# Reading a minibinder's interface with heat shock protein 15

The target is heat shock protein 15 from Coprothermobacter, or possibly one domain of it. Its site spans a helix, neighboring loops and a stretch of strand. The binder is an 81-residue minibinder that meets this surface with its first two helices.

Target sequence: MRLDKFLKESGIIKRRTLAQRIIQAGYVKINGKLAKQSDPVKVDDMIEVDTPVAYTRYVVINVERPSKAELQERIKKTDDFS

Starting binder: QSKEEARRFVRRNMRILRRIFRELIRKAKEAGDEEKAERLLELYLLAREELEDKVEDEDATLKTLAKAFRNVYKRIAEVLQ

The two are predicted to dock like this:
């Protein structure tokens, strides 16, 4: 499944235009590698959404009809104020 | 008003704004309000893009930039209602 579709279908980023914007801005990585909107998402991929105002990390459990409840979220609790 | 002053003004105020958005998004997520958190993220990204563009406008002044920041705070208040 395409990354942009996966973010929307999973509920990570519900608004399509926002998902496309954050990917194009370089805020999304798959397995530590900067991602493109059309990149395939597979089970066990790690997705990071790392913006200046929020960070969230997901491990993909299911790509068929994904939902946020089917993802495991692991968040680094690091505040960078500098 | 020099362009360097305008850029310093925007950088300073964007730092403040970023800290405010970080806290508001954190609180929305803690409350389970993921929709509000997403709206705040979108607003932050749009506001940053707008202000980074406006500071480079030929006719930008500290007054026009301050007004642009006040408009962002108004939009934040509307999201929080």
């Amino acid at each position: 499944m395409r990354l942009d579709k996966f973010l929307k279908e999973s509920g990570i980023i519900k608004r399509r235009t926002l998902a496309q914007r954050i990917i194009q801005a370089g805020y999304v990585k798959i397995n530590g590698k900067l991602a493109k909107q059309s990149d395939p998402v597979k089970v066990d991929d790690m997705i990071e959404v790392d913006t200046p105002v929020a960070y969230t990390r997901y491990v993909v459990i299911n790509v068929e009809r994904p939902s946020k409840a089917e993802l495991q979220e692991r968040i680094k609790k690091t505040d960078d104020f500098s | 008003q020099s362009k360097e002053e305008a850029r310093r003004f925007v950088r300073r105020n964007m730092r403040i704004l970023r800290r405010i958005f970080r806290e508001l998004i954190r609180k929305a997520k803690e409350a389970g309000d993921e929709e509000k958190a997403e709206r705040l993220l979108e607003l932050y990204l749009l506001a940053r893009e707008e202000l980074e563009d406006k500071v480079e406008d030929e006719d930008a002044t500290l007054k026009t930039l301050a007004k642009a920041f006040r408009n962002v705070y108004k939009r934040i208040a509307e999201v929080l209602q």

Every structure and change in binding below is a computational prediction, not an observation. Each candidate carries one or more mutations and is compared with the template, the best design so far. The template changes only where a solution says so.

## Candidate 1

Problem: Binder Glu38 rests against target Ile13, Lys14, Arg15 and Leu18, and hydrogen bonds to the backbone of Lys14 and Arg15. With lysine in place of Glu38, does predicted binding retain, exceed or fall short of the template's level?

Solution: It falls short, and the model cannot place the binder reliably. Lysine cannot accept hydrogen bonds from backbone amides, and its charge probably clashes with this positive loop.

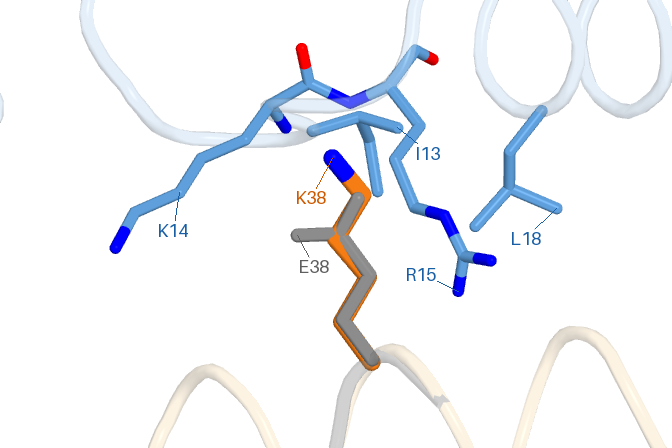
Lysine in place of Glu38, laid onto the template's pose by target Ile13, Lys14, Arg15 and Leu18, with the old side chain gray, the new one orange and target residues blue. Throughout, dashed lines are the polar contacts of just the one model drawn; some don't hold up in repeat predictions, and the text doesn't count them.

## Candidate 2

Problem: Binder Phe21 touches target Val53, Tyr44 touches target Pro52 and Val53, and Leu46 touches target Arg21. True or false: tryptophan in place of Phe21, leucine in place of Tyr44 and tyrosine in place of Leu46 together cost predicted binding.

Solution: True, and the predicted loss is large, with no dependable pose. Reshaping several packing residues may spoil the fit, but no single mutation can be blamed.

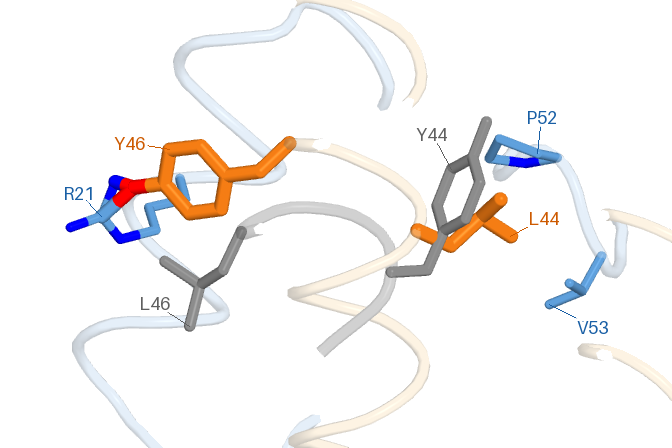
Leucine in place of Tyr44 and tyrosine in place of Leu46, with target Arg21, Pro52 and Val53.

## Candidate 3

Problem: Binder Arg18 lies against target Pro52, and Leu41 against target Thr51. Before ordering leucine in place of Arg18 with arginine in place of Leu41, should we expect binding to suffer?

Solution: No, the prediction is essentially neutral. Neither new residue holds a steady contact and the binder docks differently, so this says little about what the original pose tolerates.

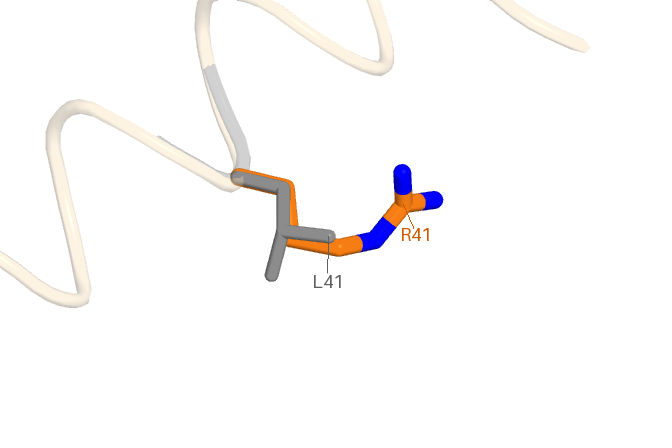
Arginine in place of Leu41, with the old binder laid onto the new pose and no target residue close enough to draw.

## Candidate 4

Problem: Binder Leu46 leans on target Arg21. Determine whether histidine in place of Leu46 retains, exceeds or falls short of the template's predicted binding.

Solution: It retains it. Histidine still touches target Arg21 and adds a hydrogen bond to it, which apparently is not enough to bring a gain.

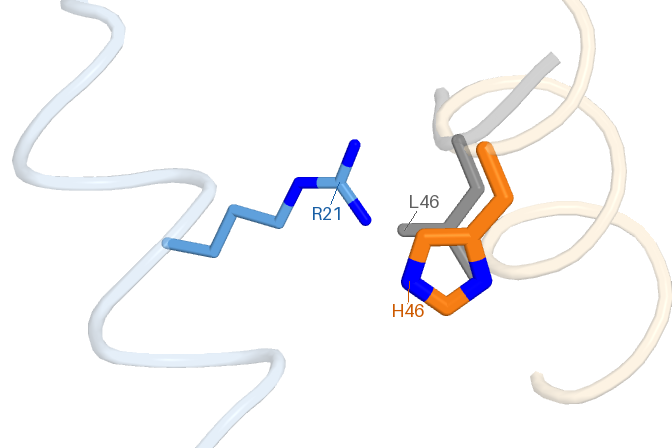
Histidine in place of Leu46, beside target Arg21.

## Candidate 5

Problem: True or false: methionine in place of Leu46, the binder residue lying against target Arg21, costs predicted binding.

Solution: False; predicted binding is retained. Methionine keeps the contact, probably because one medium-sized nonpolar side chain covers the arginine much as another does.

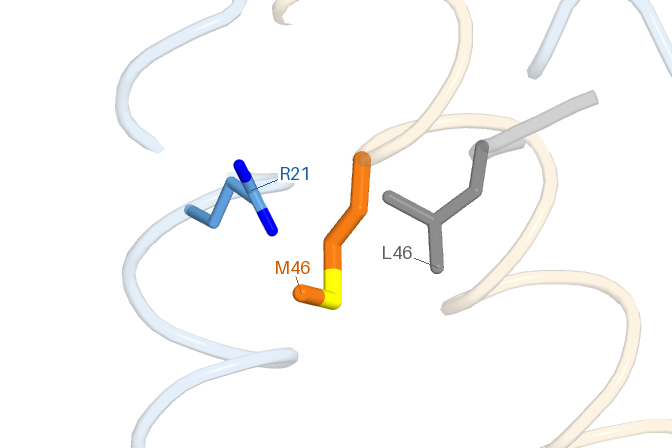
Methionine in place of Leu46, beside target Arg21.

## Candidate 6

Problem: Binder Lys29 hydrogen bonds to target Thr56. Before glutamate in place of Lys29 goes on an order sheet, is it predicted to hurt binding?

Solution: No, it is about neutral. Glutamate finds no lasting partner on the target, which suggests that the lysine's hydrogen bond contributes little.

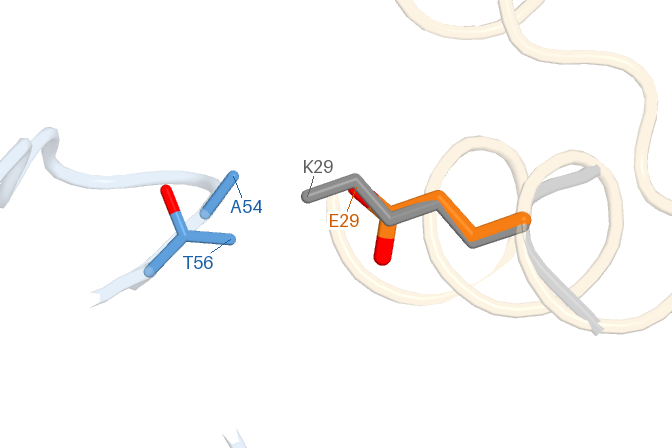
Glutamate in place of Lys29, with target Ala54 and Thr56.

## Candidate 7

Problem: Binder Tyr44 covers target Pro52 and Val53, Leu45 grazes target Leu18, Arg21, Ile22 and Tyr27, and Arg48 hydrogen bonds to target Tyr27. Take leucine in place of Tyr44, arginine in place of Leu45 and isoleucine in place of Arg48. Does predicted binding hold, rise or fall?

Solution: It holds, in a different pose. Leu44 and Ile48 make no steady contact, and Arg45 only brushes target Arg21. The new arrangement may offset the lost contacts.

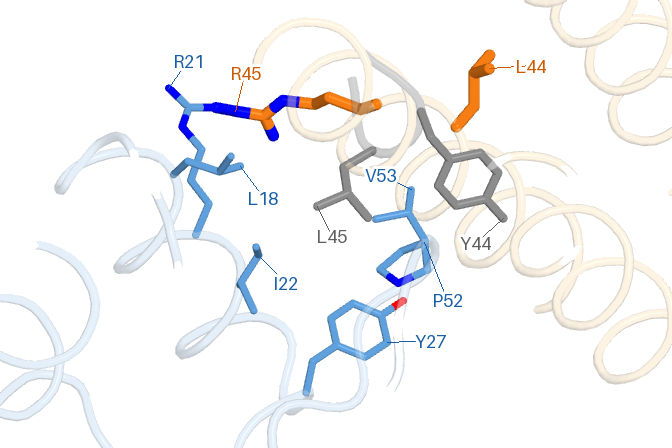
Arginine in place of Leu45 and leucine in place of Tyr44, with target Leu18, Arg21, Ile22, Tyr27, Pro52 and Val53.

## Candidate 8

Problem: Binder Leu41 sits against target Thr51. True or false: methionine in place of Leu41 costs predicted binding.

Solution: True, predicted binding drops and the pose becomes uncertain. Both residues are nonpolar, so leucine's compact, branched shape may be what suits this spot in the original pose.

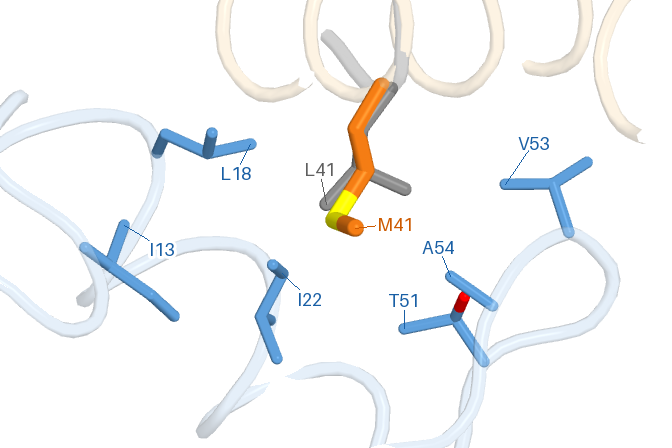
Methionine in place of Leu41, with target Ile13, Leu18, Ile22, Thr51, Val53 and Ala54.

## Candidate 9

Problem: Binder Arg39 just reaches target Arg15. Before ordering lysine in place of Arg39, should we expect weaker binding?

Solution: No, the prediction hardly moves. Lysine has no steady target contact, and a glancing encounter between positive side chains probably offers little to lose.

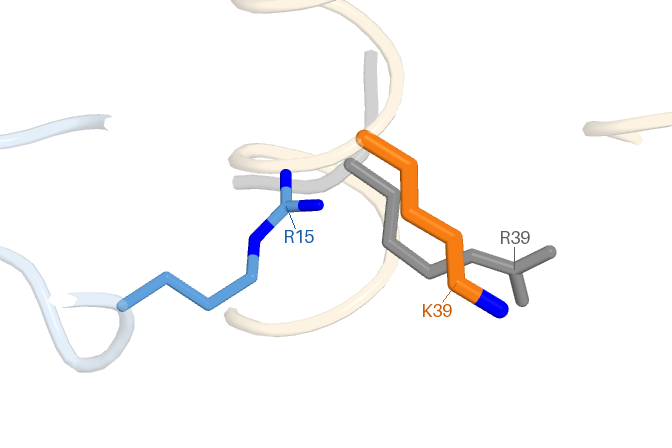
Lysine in place of Arg39, with target Arg15.

## Candidate 10

Problem: Binder Arg22 lies along target Val53. Determine whether glutamate in place of Arg22 retains, exceeds or falls short of the template's predicted binding.

Solution: It falls far short, and the model settles on no trustworthy pose. Glutamate offers a shorter stem for packing and the opposite charge, and either could matter.

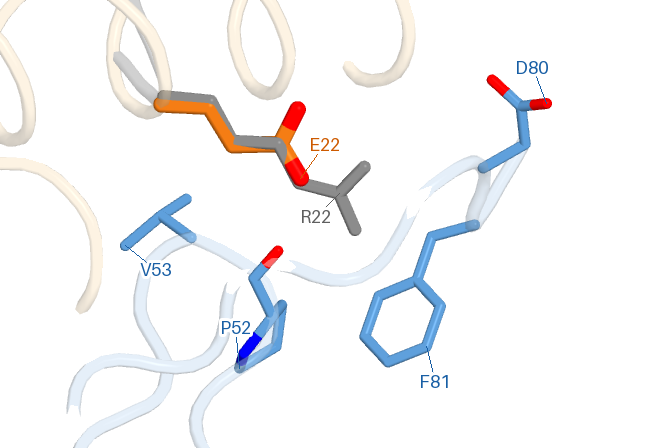
Glutamate in place of Arg22, with target Pro52, Val53, Asp80 and Phe81.

## Candidate 11

Problem: Binder Leu46 rests on target Arg21. True or false: threonine in place of Leu46 costs predicted binding.

Solution: False; predicted binding improves, and this becomes the template. Thr46 hydrogen bonds to target Arg21. Histidine does so too without a gain, so the benefit may come from carrying the polar group on a small side chain.

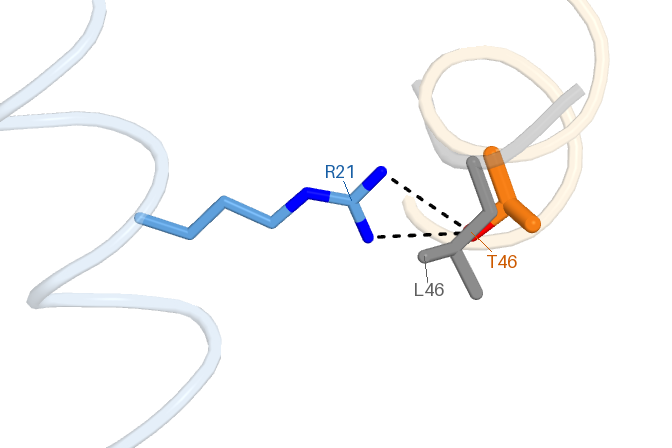
Threonine in place of Leu46, beside target Arg21.

## Candidate 12

Problem: Binder Arg18 touches target Pro52, and the backbone of Leu45 hydrogen bonds to target Arg21. Before glutamine in place of Arg18 and valine in place of Leu45 are ordered together, are they predicted to hurt binding?

Solution: No, they help in the model, and both enter the template. Gln18 touches target Pro52 and Val53, while Val45 rests on target Arg21. Binder Leu41 shifts from target Thr51 to Ile22, and Lys29 loses its bond to target Thr56. Smaller side chains may let the helices settle better, though neither mutation is tested alone.

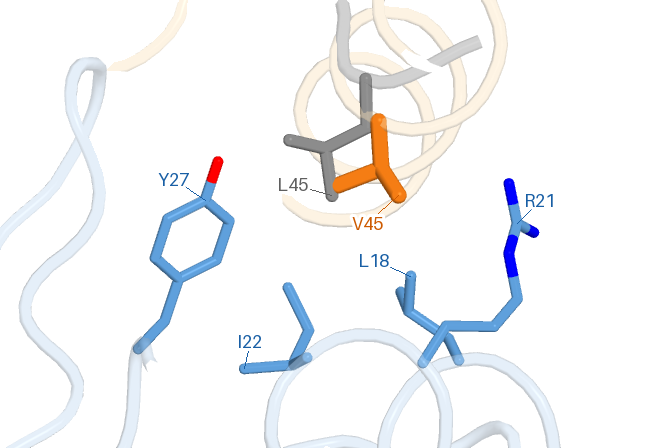
Valine in place of Leu45, with target Leu18, Arg21, Ile22 and Tyr27.

## Candidate 13

Problem: Binder Leu41 now meets target Ile22, and Tyr44 covers target Pro52 and Val53. With tyrosine in place of Leu41 and leucine in place of Tyr44, does predicted binding hold, rise or fall?

Solution: It falls sharply, leaving no reliable pose. The overall composition is unchanged, so where the ring sits seems to matter. It may crowd position 41, be missed at 44, or both.

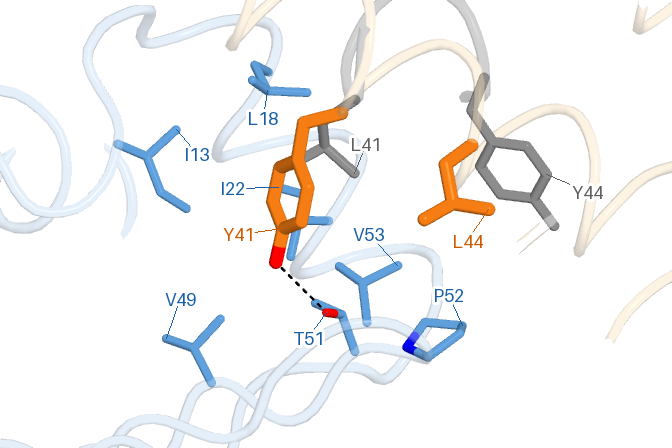
Tyrosine in place of Leu41 and leucine in place of Tyr44, with target Ile13, Leu18, Ile22, Thr51, Pro52 and Val53.

## Candidate 14

Problem: Binder Glu23 and Arg26 have no steady target contact, and Lys29 skims target Ala54 and Thr56. True or false: arginine in place of Glu23, glutamate in place of Arg26 and arginine in place of Lys29 together cost predicted binding.

Solution: False; there is a predicted gain, and all three join the template. Arg23 and Glu26 still lack steady contacts, and Arg29 only grazes target Ala54, Tyr55 and Thr56. These contacts do not explain the gain.

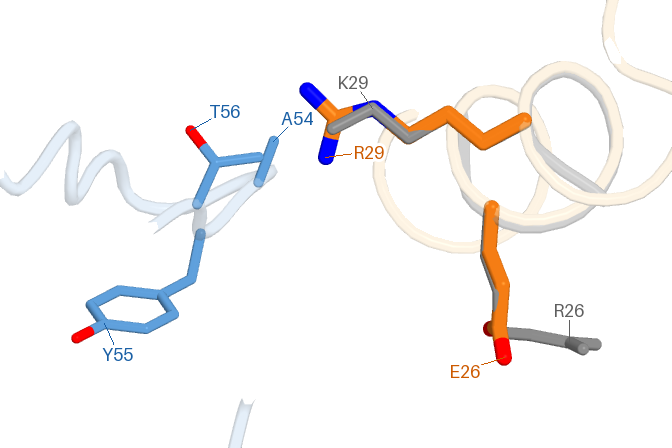
Arginine in place of Lys29 and glutamate in place of Arg26, with target Ala54, Tyr55 and Thr56.

## Candidate 15

Problem: Binder Glu49 forms a salt bridge with target Arg21. Before ordering arginine in place of Glu49, should we expect binding to suffer?

Solution: Yes, it suffers in the model. Arg49 merely brushes target Gln24. Binder Val45 gains contact with target Tyr27, but Arg48 loses its hydrogen bond there. Removing the acidic partner of target Arg21 is the likely cause.

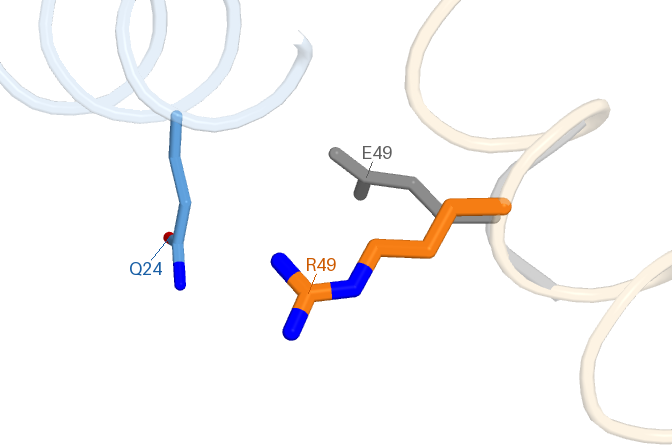
Arginine in place of Glu49, with target Gln24 and the old binder laid onto the new pose.

## Candidate 16

Problem: Binder Glu38 touches target Ile13, Lys14 and Leu18, bonds to the backbone of Lys14 and Arg15, and pairs with Arg15's charge. Binder Glu42 bridges target Arg15 and Arg21 and touches Leu18, while Tyr44 covers target Pro52 and Val53. Take aspartate in place of Glu38, aspartate in place of Glu42 and glutamate in place of Tyr44. Does predicted binding hold, rise or fall?

Solution: It falls steeply. Asp42 keeps its contacts, but Asp38 touches only target Lys14, and Glu44 only target Val53. Binder Gln18 leaves target Pro52, while Arg48 now leans on target Tyr27. Shorter reach at 38 and the missing ring at 44 are plausible causes that cannot be separated here.

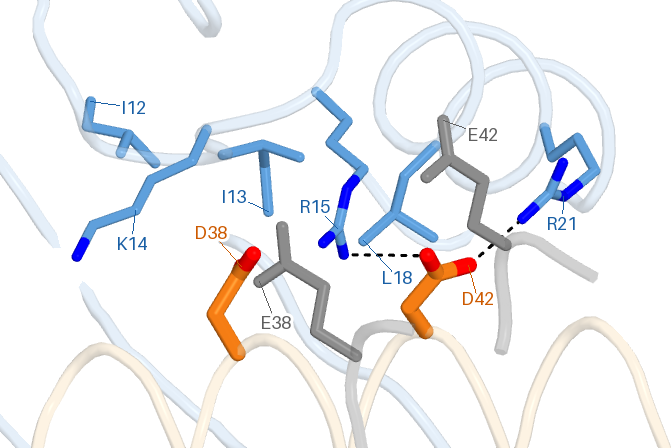
Aspartate in place of both Glu38 and Glu42, with target Ile12, Ile13, Lys14, Arg15, Leu18 and Arg21.

## Candidate 17

Problem: Binder Tyr44 lies over target Pro52 and Val53. True or false: histidine in place of Tyr44 costs predicted binding.

Solution: True, predicted binding weakens. Histidine touches the same residues, so the contacts alone do not explain it. Its smaller, more polar ring may cover this nonpolar patch less well.

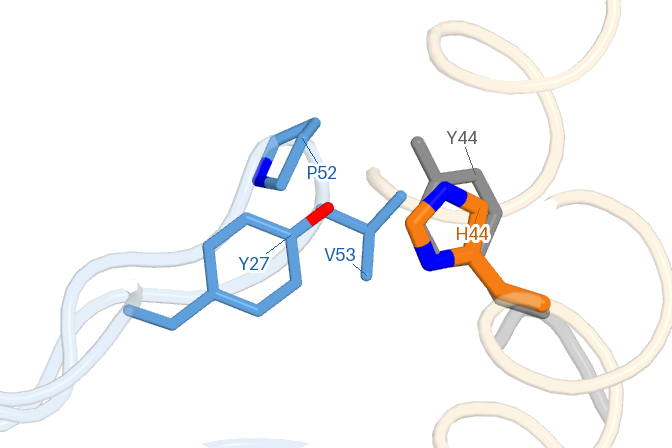
Histidine in place of Tyr44, with target Tyr27, Pro52 and Val53.

## Candidate 18

Problem: Binder Ile25 touches target Val53, Glu42 bridges target Arg15 and Arg21 and touches Leu18, and Glu49 pairs with target Arg21. Before ordering leucine in place of Ile25, asparagine in place of Glu42 and arginine in place of Glu49, should we expect binding to suffer?

Solution: Yes, the predicted loss is large. Leu25 keeps its contact. Asn42 touches target Leu18 and hydrogen bonds to target Arg21, but the salt bridges are gone, and Arg49 has no steady partner. Arg49 alone costs less, so neutralizing position 42 may add to the loss, though Leu25 could also contribute.

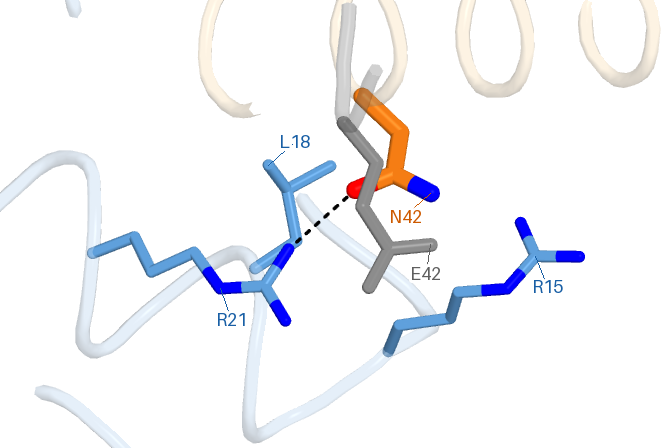
Asparagine in place of Glu42, with target Arg15, Leu18 and Arg21.

## Candidate 19

Problem: Binder Arg48 hydrogen bonds to target Tyr27. Determine whether glutamine in place of Arg48 retains, exceeds or falls short of the template's predicted binding.

Solution: It exceeds it and becomes the template. Gln48 keeps the hydrogen bond. It may help by doing so with a shorter side chain that brings no positive charge to an already basic site.

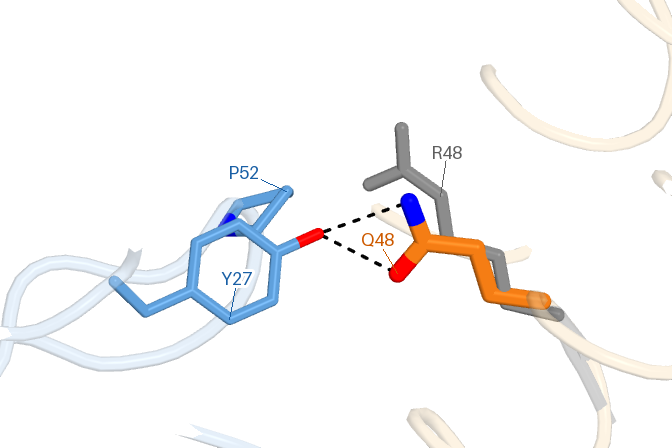
Glutamine in place of Arg48, with target Tyr27 and Pro52.

## What this target wants

Candidate 19 is the best design overall. Its modelled interface is confident, and its predicted binding is far better than the starting binder's. It carries forward Gln18, Arg23, Glu26, Arg29, Val45, Thr46 and Gln48.

Final binder: QSKEEARRFVRRNMRILQRIFRRLIEKAREAGDEEKAERLLELYVTAQEELEDKVEDEDATLKTLAKAFRNVYKRIAEVLQ

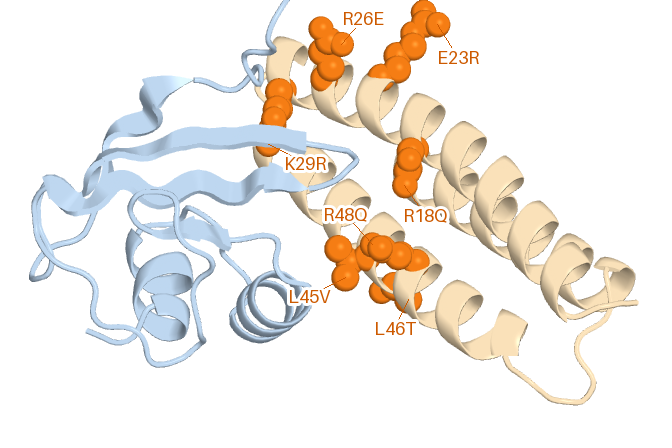
The final complex, with the target pale blue, the binder pale orange and side chains that differ from the start as orange spheres.

The predictions favor acidic side chains on the binder's second helix, facing the target's positive charges. Glu38 grips the backbone of target Lys14 and Arg15, Glu42 spans target Arg15 and Arg21, and Glu49 also pairs with Arg21. Modest polar residues suit the neighboring positions, with Thr46 bonding to target Arg21 and Gln48 to target Tyr27.

They also favor closely fitted nonpolar packing. Target Pro52 and Val53 are covered by the ring of binder Tyr44 together with Gln18, Phe21, Arg22 and Ile25, and Arg22 also bonds to the Pro52 backbone. Branched side chains serve nearby, with binder Leu41 against target Ile22 and Thr51, and Val45 against target Leu18 and Arg21. At the edge, binder Glu34 pairs with target Arg74 and Arg29 bonds to the target Tyr55 backbone, although positions 29 and 39 appear tolerant of change.

The predictions argue against positive charge at binder positions 38 and 49, glutamate at 22, methionine at 41 and histidine at 44. Shortening Glu38 or neutralizing Glu42 also looks risky, though each is seen only alongside other mutations.